The starting design is a 94-residue minibinder modelled against a putative L-fuculose phosphate aldolase from Streptomyces. All structures, gains, losses and ties described here are computational estimates.

Target sequence: MSGPRPSKEFPLHTAFYQRDAEARAVVHLHSRQATGASCLEPWSDKSALPPLTPYFVMRVGQTPLLPYAPPGDREQAERMRALPFPFRAALLQNHGPVVTGTSVRAAVETVVELEETAALLLALGSSAARLLTAEEARELARRYESPWGD

Starting design: GEERREEIVVVVIRVDDKEDRFEEDDDGRDLGFTIEIRTADGIRFPLRIHVRNDENAVVDIVEALKRLLRRFGLAASVYALLYVRRVLRDLRRR

Predicted structure:
């Protein structure tokens, strides 16, 4: 195996910490459903996943899709850092999720909910689905202080 | 249920070096590591965690790992979890 030789660390954690002074943990894994969702066209420019459930909006929030980057790429973290909207989770295209939280526990709960939402999206496939409206999502995000919108 | 779960047979822990963390104003207690979990049927489940300085980081990481394993249908023996706890505690001390 000639794995990529990251002579440096995992810079996405640094990018999250630079974006959010309250961030204390970053978790990344290749969870199956979220990785599958990362292979689809994103729902919007701010979120790969649509607001299918109130729990996605409340517990995860908008989840940008970061364009594919090969192993060893150094620019992906800067692209994430520079995004001009709030988020606590992102999908790495064709790879999987990366999530931040105020604790490891919070980050893990977020990544678990992200996986549930991705599973629902994939199970629906091309079926027509009623999404939360923009107003419904904004109200939930405001009430639960989750990232949605600008 | 009582559905068969994939058992974890190998746990590999790699600690990310903090070589650029000699500076005095660093929180000094960041833990970055990769845990690779492999099952008897060869499924690999790499997990990367970075945690900023926290006195309870080891406990929080072990609990988070249990949560993730449960969610993803991976069974971990008590010995595997105790091994992770011991390794992380040893690495935190130096």
């Amino acid at each position: 195996m000639s794995g990529p030789r990251p002579s440096k660390e995992f810079p996405l954690h640094t990018a999250f910490y630079q974006r959010d002074a309250e961030a204390r943990a970053v978790v990344h894994l290749h969870s199956r459903q979220a990785t599958g969702a990362s292979c689809l066209e994103p729902w919007s420019d701010k979120s790969a996943l649509p607001p299918l459930t109130p729990y996605f909006v409340m517990r995860v929030g908008q989840t940008p899709l970061l364009p594919y980057a090969p192993p060893g790429d150094r620019e992906q973290a800067e692209r994430m850092r520079a995004l001009p909207f709030p988020f606590r989770a992102a999908l790495l295209q064709n790879h999987g999720p990366v999530v931040t939280g105020t604790s490891v526990r919070a980050a893990v709960e977020t990544v678990v909910e992200l996986e549930e939402t991705a599973a629902l999206l994939l199970a629906l496939g091309s079926s027509a689905a009623r999404l939360l409206t923009a107003e419904e999502a904004r109200e939930l995000a405001r009430r639960y202080e989750s990232p949605w919108g600008d | 249920g009582e559905e068969r779960r994939e058992e974890i047979v190998v746990v590999v822990i790699r600690v990310d070096d903090k070589e650029d963390r000699f500076e005095e104003d660093d929180d000094g207690r960041d833990l970055g590591f990769t845990i690779e979990i492999r099952t008897a049927d060869g499924i690999r489940f790499p997990l990367r965690i970075h945690v900023r300085n926290d006195e309870n980081a080891v406990v929080d990481i072990v609990e988070a790992l249990k949560r993730l394993l449960r969610r993803f249908g991976l069974a971990a023996s008590v010995y595997a979890l105790l091994y992770v706890r011991r390794v992380l505690r040893d690495l935190r001390r130096r």

The binder's third strand runs alongside a target strand, with binder Arg48, His50 and Arg52 making backbone hydrogen bonds to target His28, Val26 and Arg24, respectively. Its first helix covers target Val104, Val108 and Val112, while binder Arg67 and Arg71 form salt bridges with target Glu109 and Glu116. The best design at each stage, initially this one, is called the working design. All swaps are in the binder.

## Variant 1

This variant changes phenylalanine 22 to asparagine and alanine 64 to glycine, and is predicted to be a much stronger binder than the starting design. Loop position 22 makes no lasting contact either way. In the helix, Ala64 rests on target Val104 and Val108, whereas Gly64 only grazes them and Arg105. Binder Asp60 gains contact with target Ser103 and a hydrogen bond to the Val104 backbone, and binder Val51 reaches target Ala25. Removing the methyl group may let the helix settle closer, although neither swap is tested alone. Both are carried forward.

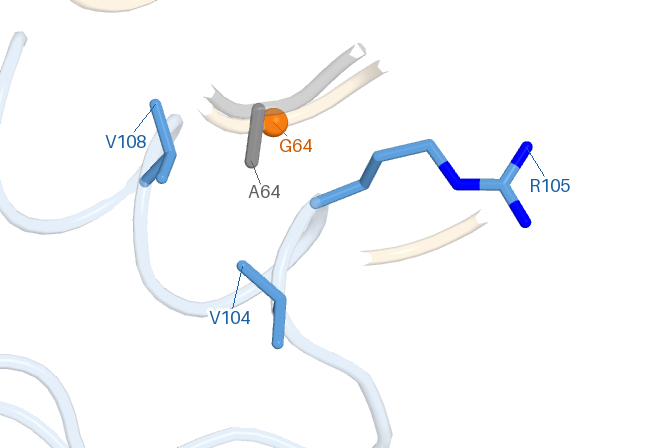
Alanine 64 to glycine near target Val104, Arg105 and Val108, with the old side chain gray, the new one orange and target residues blue. Dashes in these pictures mark polar contacts in a single prediction; the text goes by what most predictions agree on, which may be fewer bonds.

## Variant 2

If glutamate 23 to alanine and valine 51 to alanine are tested together, they should come out about level with the working design. Loop position 23 stays off the target. On the third strand, Ala51 retains only a light touch on target Ala25 and Val104, while binder Ile49 picks up target Val27. The bulk of Val51 appears dispensable, but neither swap is kept.

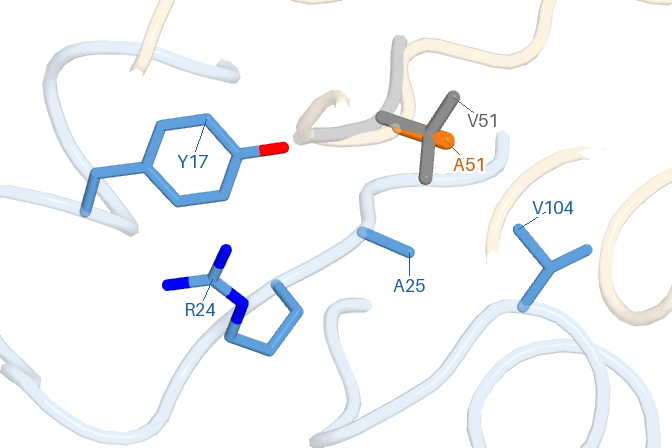
Valine 51 to alanine near target Tyr17, Arg24, Ala25 and Val104.

## Variant 3

Changing aspartate 16 to tyrosine and leucine 47 to proline lowers predicted affinity. First-strand Asp16 lies against target Phe10, a contact Tyr16 loses. Pro47, like the leucine, only skims target His28 and Leu29, but the binder moves. Proline lacks an amide hydrogen and may distort the pairing strand. Both swaps are dropped.

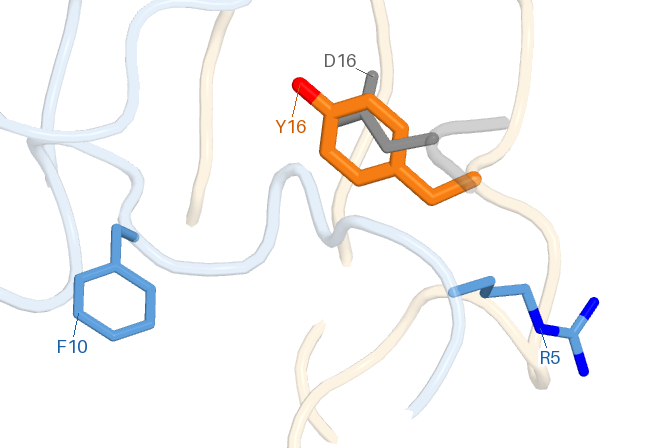
Aspartate 16 to tyrosine, with target Arg5 and Phe10.

## Variant 4

Once aspartate 30 to glutamate and glycine 64 to glutamate are introduced, the modelled interaction weakens sharply. Second-strand position 30 loses a faint contact with target Tyr17. Glu64 meets target Val104 and Val108 and forms a salt bridge with Arg105, but the binder is displaced and its Asp60 loses hold of target Ser103 and Val104. The new bridge seems poor compensation for crowding the helix. The working design stands.

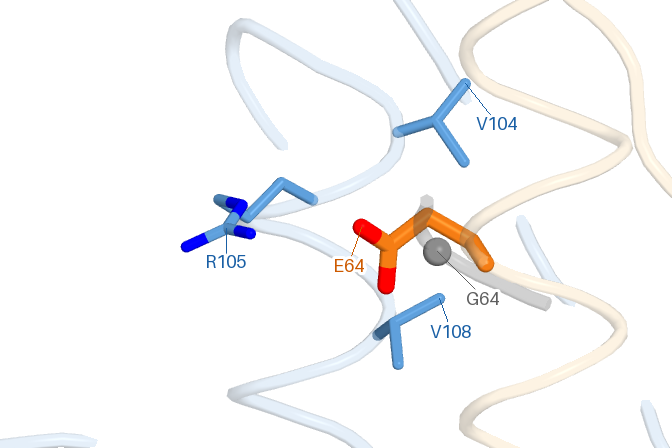
Glycine 64 to glutamate beside target Val104, Arg105 and Val108.

## Variant 5

Against the working design, aspartate 60 to phenylalanine with arginine 71 to valine likely loses on binding by a wide margin. The variant cannot be placed reliably on the target. Asp60 had accepted hydrogen bonds from the backbone of target Val104 and Arg105 and paired with the Arg105 charge, while Arg71 had bridged to target Glu116. Nonpolar replacements can do none of this, and either loss could explain the result. Neither is retained.

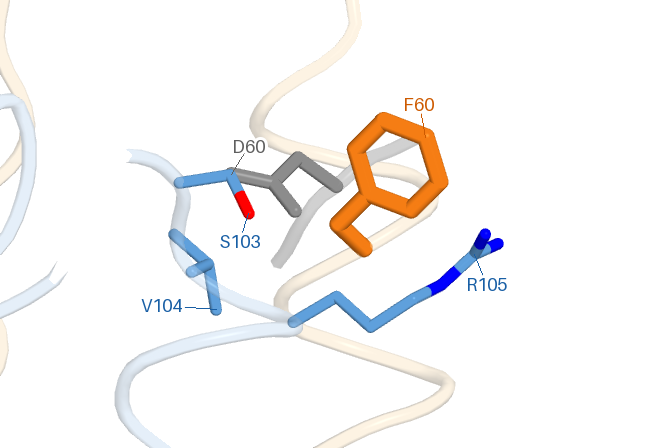
Aspartate 60 to phenylalanine, with target Ser103, Val104 and Arg105.

## Variant 6

The variant assessed here carries arginine 52 to glutamate and aspartate 60 to tyrosine, and its computed binding is far weaker than the working design's. No dependable placement emerges. Arg52 lies against target Tyr17 and Arg24, so glutamate might seem a good way to relieve the like charges. Any such benefit may be masked by losing the Asp60 carboxylate. The pair is discarded.

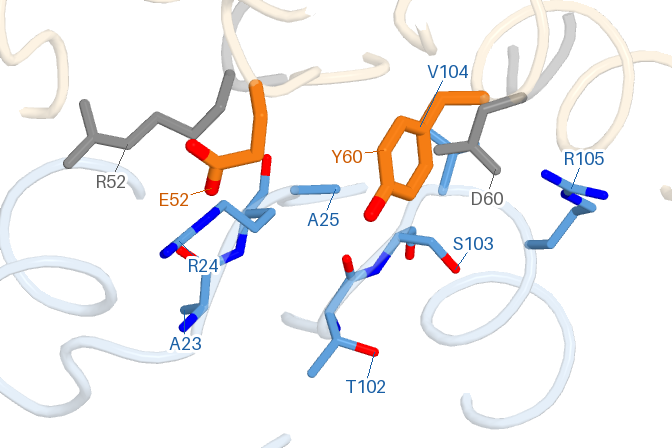
Arginine 52 to glutamate and aspartate 60 to tyrosine, laid onto the working design's pose, with target Ala23 through Ala25 and Thr102 through Arg105.

## Variant 7

Built with histidine 50 to glutamate and arginine 52 to methionine, this variant is predicted to be much the weaker binder. Its position on the target is uncertain. His50 had nestled against target His13 and Tyr17 and hydrogen-bonded to both, a role glutamate may fill poorly without a ring. Met52 also gives up arginine's polar tip, so the cause is unresolved. Both are set aside.

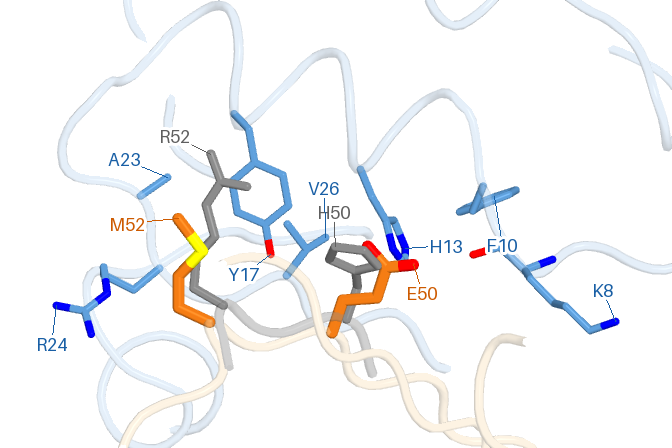
Histidine 50 to glutamate and arginine 52 to methionine, with target residues including His13, Tyr17, Arg24 and Val26.

## Variant 8

If aspartate 16 to glutamate and arginine 48 to serine are tested, they should come out far behind the working design. Ser48 keeps the backbone bond to target His28 but cannot reach Phe10 as arginine does. Glu16 only brushes target Glu9 and Phe10, and binder Arg67 loses target Val112. Loosening the hold on Phe10 at both positions, with an acid near Glu9, may be the cost. The pair is not adopted.

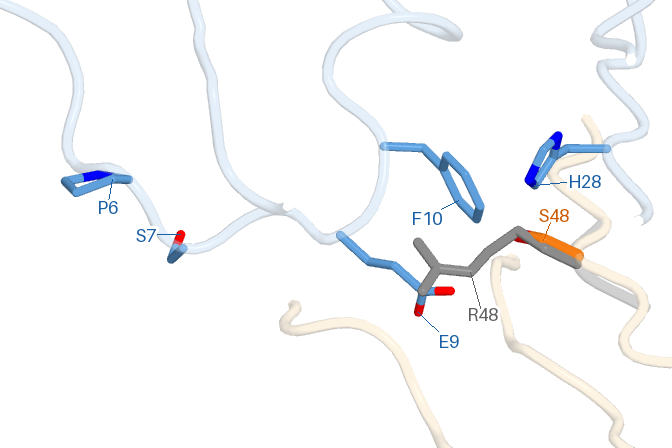
Arginine 48 to serine, with target Pro6, Ser7, Glu9, Phe10 and His28.

## Variant 9

Pairing arginine 48 to serine with aspartate 54 to isoleucine raises predicted affinity. Ser48 again keeps its backbone bond and loses target Phe10. Loop position 54 has no persistent contact before or after, and binder Val51 loosens from target Ala25 and Val104, so the contacts do not explain the gain. Serine is evidently acceptable with Asp16 intact, which points to Glu16, or the combination, as the trouble in variant 8. Both swaps enter the working design.

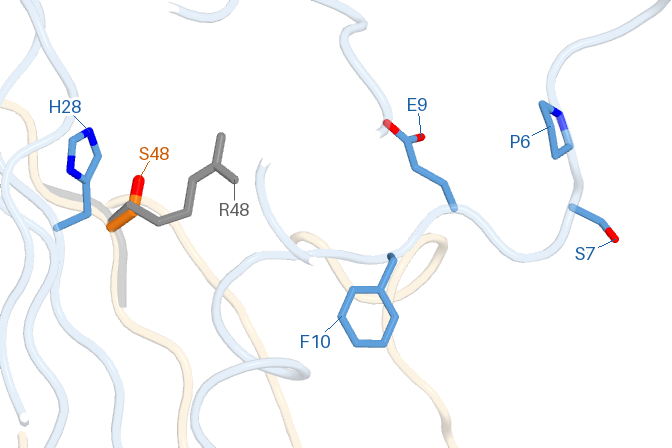
Arginine 48 to serine near target Pro6, Ser7, Glu9, Phe10 and His28.

## Variant 10

Once aspartate 60 to glutamate and arginine 67 to glutamine are introduced, the predicted interaction weakens. Glu60 still bonds to the target Val104 backbone but loses Ser103 and Arg105. Gln67 keeps target Val108 but gives up Val112 and the Glu109 salt bridge. The binder repositions, and its Arg71 parts from target Glu116. Reach as well as charge seems to matter along this helix. Neither swap is kept.

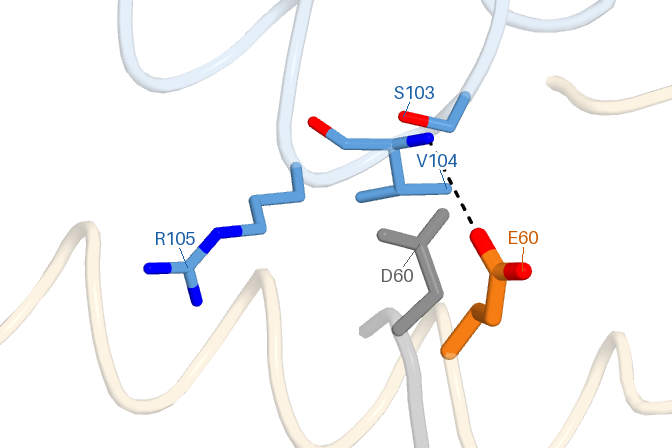
Aspartate 60 to glutamate beside target Ser103, Val104 and Arg105.

## Variant 11

Against the working design, aspartate 20 to tyrosine with serine 48 to leucine likely ties on binding. First-strand position 20 loses a marginal contact with target His13. Leu48 preserves the backbone bond to target His28 and also leans on that residue, while binder Phe45 leaves target Leu29. These small changes may offset one another. The working design is unchanged.

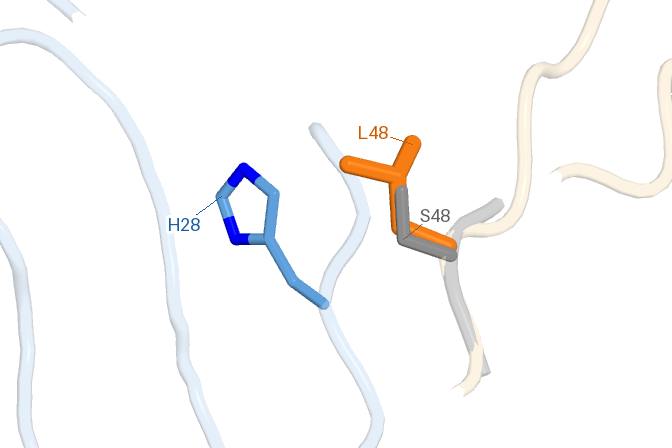
Serine 48 to leucine beside target His28.

## Variant 12

The variant assessed here carries phenylalanine 45 to isoleucine and valine 51 to phenylalanine, and its predicted binding is far weaker than the working design's. On the third strand, Ile45 loses target Leu29, although binder Leu47 takes up that contact and Pro46 gains a backbone bond to target His30. Phe51 engages the target no more than valine does. Its ring may be hard to accommodate, but the contacts hardly account for so large a drop. Both are dropped.

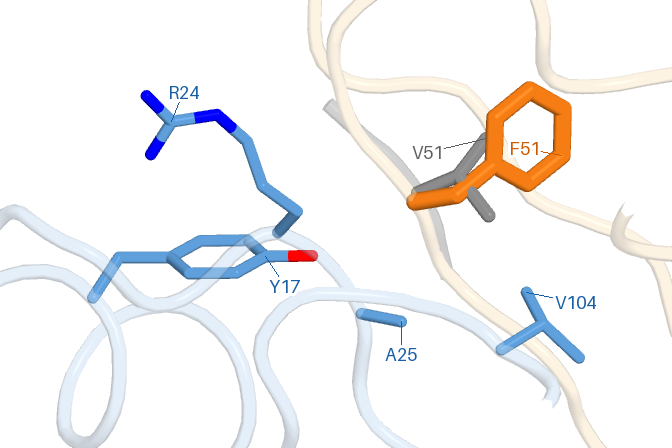
Valine 51 to phenylalanine near target Tyr17, Arg24, Ala25 and Val104.

## Variant 13

Built with aspartate 20 to threonine and leucine 68 to tyrosine, this variant is predicted to be the weaker binder. Thr20 is clear of the target. In the helix, Leu68 sits on target Val108, whereas Tyr68 meets Leu29 instead. Binder Phe45 loses Leu29, and binder His50 loses its hydrogen bond to target His13. The larger, more polar ring may suit this hydrophobic patch less well. Neither swap is retained.

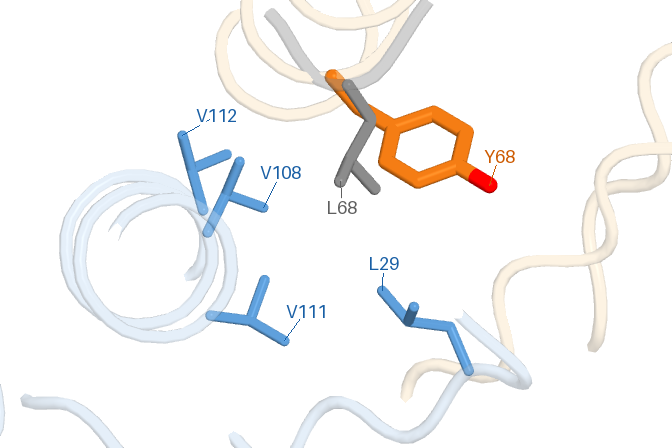
Leucine 68 to tyrosine, with target Leu29, Val108, Val111 and Val112.

## Variant 14

If lysine 18 to phenylalanine and leucine 47 to valine are tested, they should come out ahead of the working design. First-strand position 18 has no stable target contact in either form. Val47 lightly touches target His28 and Leu29, as leucine does, and also Val27. Contacts explain little here, though valine's preference for strands may steady the pairing edge. Both swaps are carried forward.

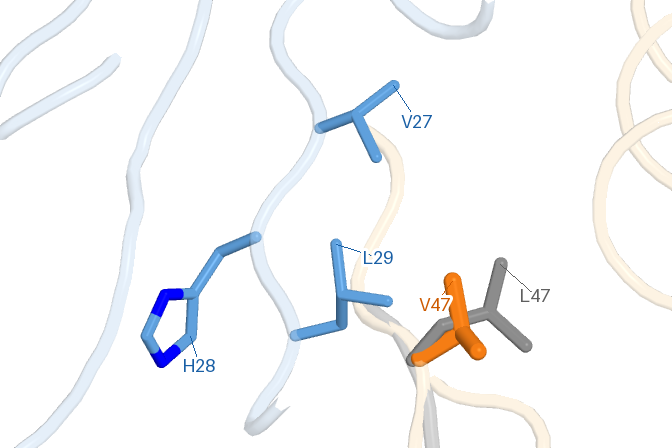
Leucine 47 to valine near target Val27, His28 and Leu29.

## Variant 15

Changing glycine 32 to leucine and aspartate 60 to arginine greatly lowers predicted affinity. Second-strand Leu32 adds only glancing contact with target Ser7 and His13. Arg60 still touches target Val104 but forfeits the backbone hydrogen bonds and salt bridge, and binder Glu63 loses target Arg105. Reversing the charge beside Arg105 is the likelier cause. The pair is discarded.

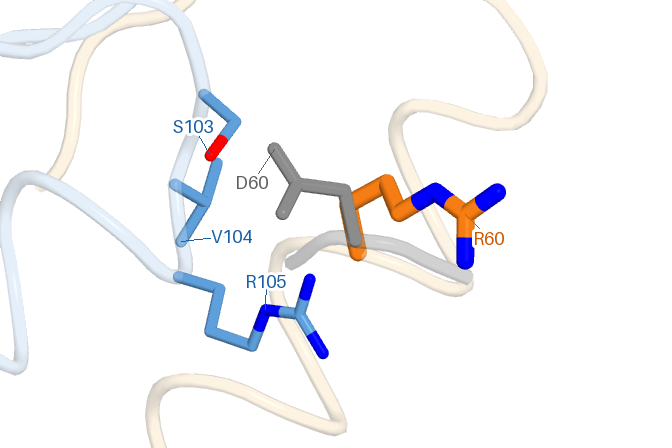
Aspartate 60 to arginine beside target Ser103, Val104 and Arg105.

## Variant 16

Once glutamate 23 to alanine and arginine 52 to tyrosine are introduced, the modelled interaction weakens. Ala23 remains away from the target. Tyr52 keeps arginine's contacts with target Tyr17 and Arg24 and adds a hydrogen bond from its own backbone to Tyr17, so the contacts leave the loss unexplained. Since Ala23 appears in the tie of variant 2, tyrosine is the more plausible cause. Neither is kept.

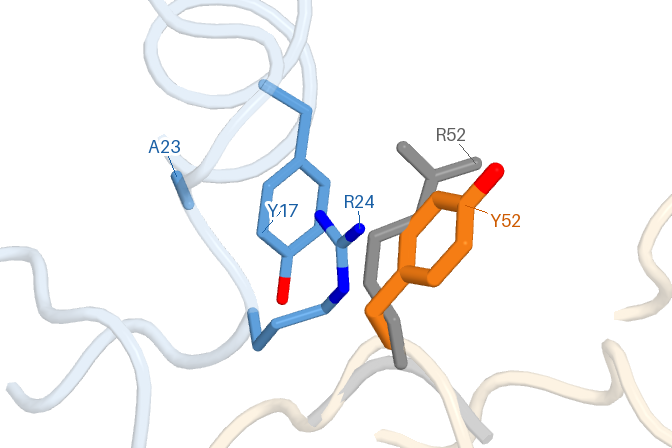
Arginine 52 to tyrosine near target Tyr17, Ala23 and Arg24.

## Variant 17

Against the working design, serine 48 to asparagine with valine 51 to glutamate likely loses heavily on binding. Asn48 meets target His28 just as serine does. Glu51 presses on target Val104, which valine only grazes, and putting a carboxylate against that nonpolar side chain may be costly. Both are set aside.

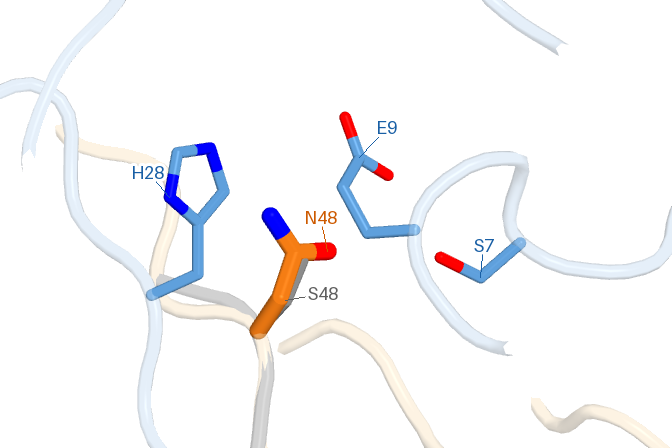
Serine 48 to asparagine, with target Ser7, Glu9 and His28.

## Final design and target preferences

Variant 14 is the best overall and is predicted to bind far more strongly than the start, with a confidently modelled interface. It carries Phe18, Asn22, Val47, Ser48, Ile54 and Gly64.

Final design: GEERREEIVVVVIRVDDFEDRNEEDDDGRDLGFTIEIRTADGIRFPVSIHVRNIENAVVDIVEGLKRLLRRFGLAASVYALLYVRRVLRDLRRR

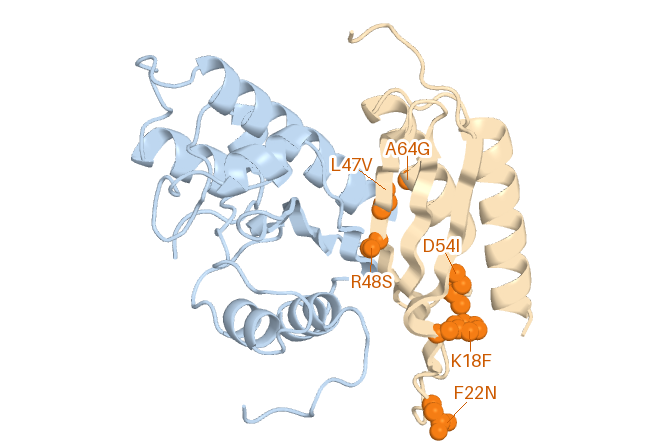
The final complex, with the target pale blue, the binder pale orange and side chains that differ from the start as orange spheres.

Because the swaps come in pairs, preferences at single positions are inferences. The predictions favor a binder strand that pairs with target Arg24, Val26 and His28 through the backbone of positions 52, 50 and 48. Along it, they favor histidine at 50 against target His13 and Tyr17, arginine at 52, valine or alanine at 51, and valine at 47. Position 48 accepts serine or leucine. Off that strand, aspartate is preferred at binder position 16, near target Phe10.

On the binder helix, the predictions favor a short acid at 60 to meet the backbone of target Val104 and Arg105, and every variant replacing this aspartate fares worse. They also favor glycine at 64, and arginines at 67 and 71 that cover target Val112 and reach Glu109 and Glu116. Binder Leu68 and Phe72 supply nonpolar cover for target Val108 and Leu29. The models argue against proline in the pairing strand, large or charged side chains at 51, glutamate at 64, tyrosine at 68, and giving up the helix's existing salt bridges.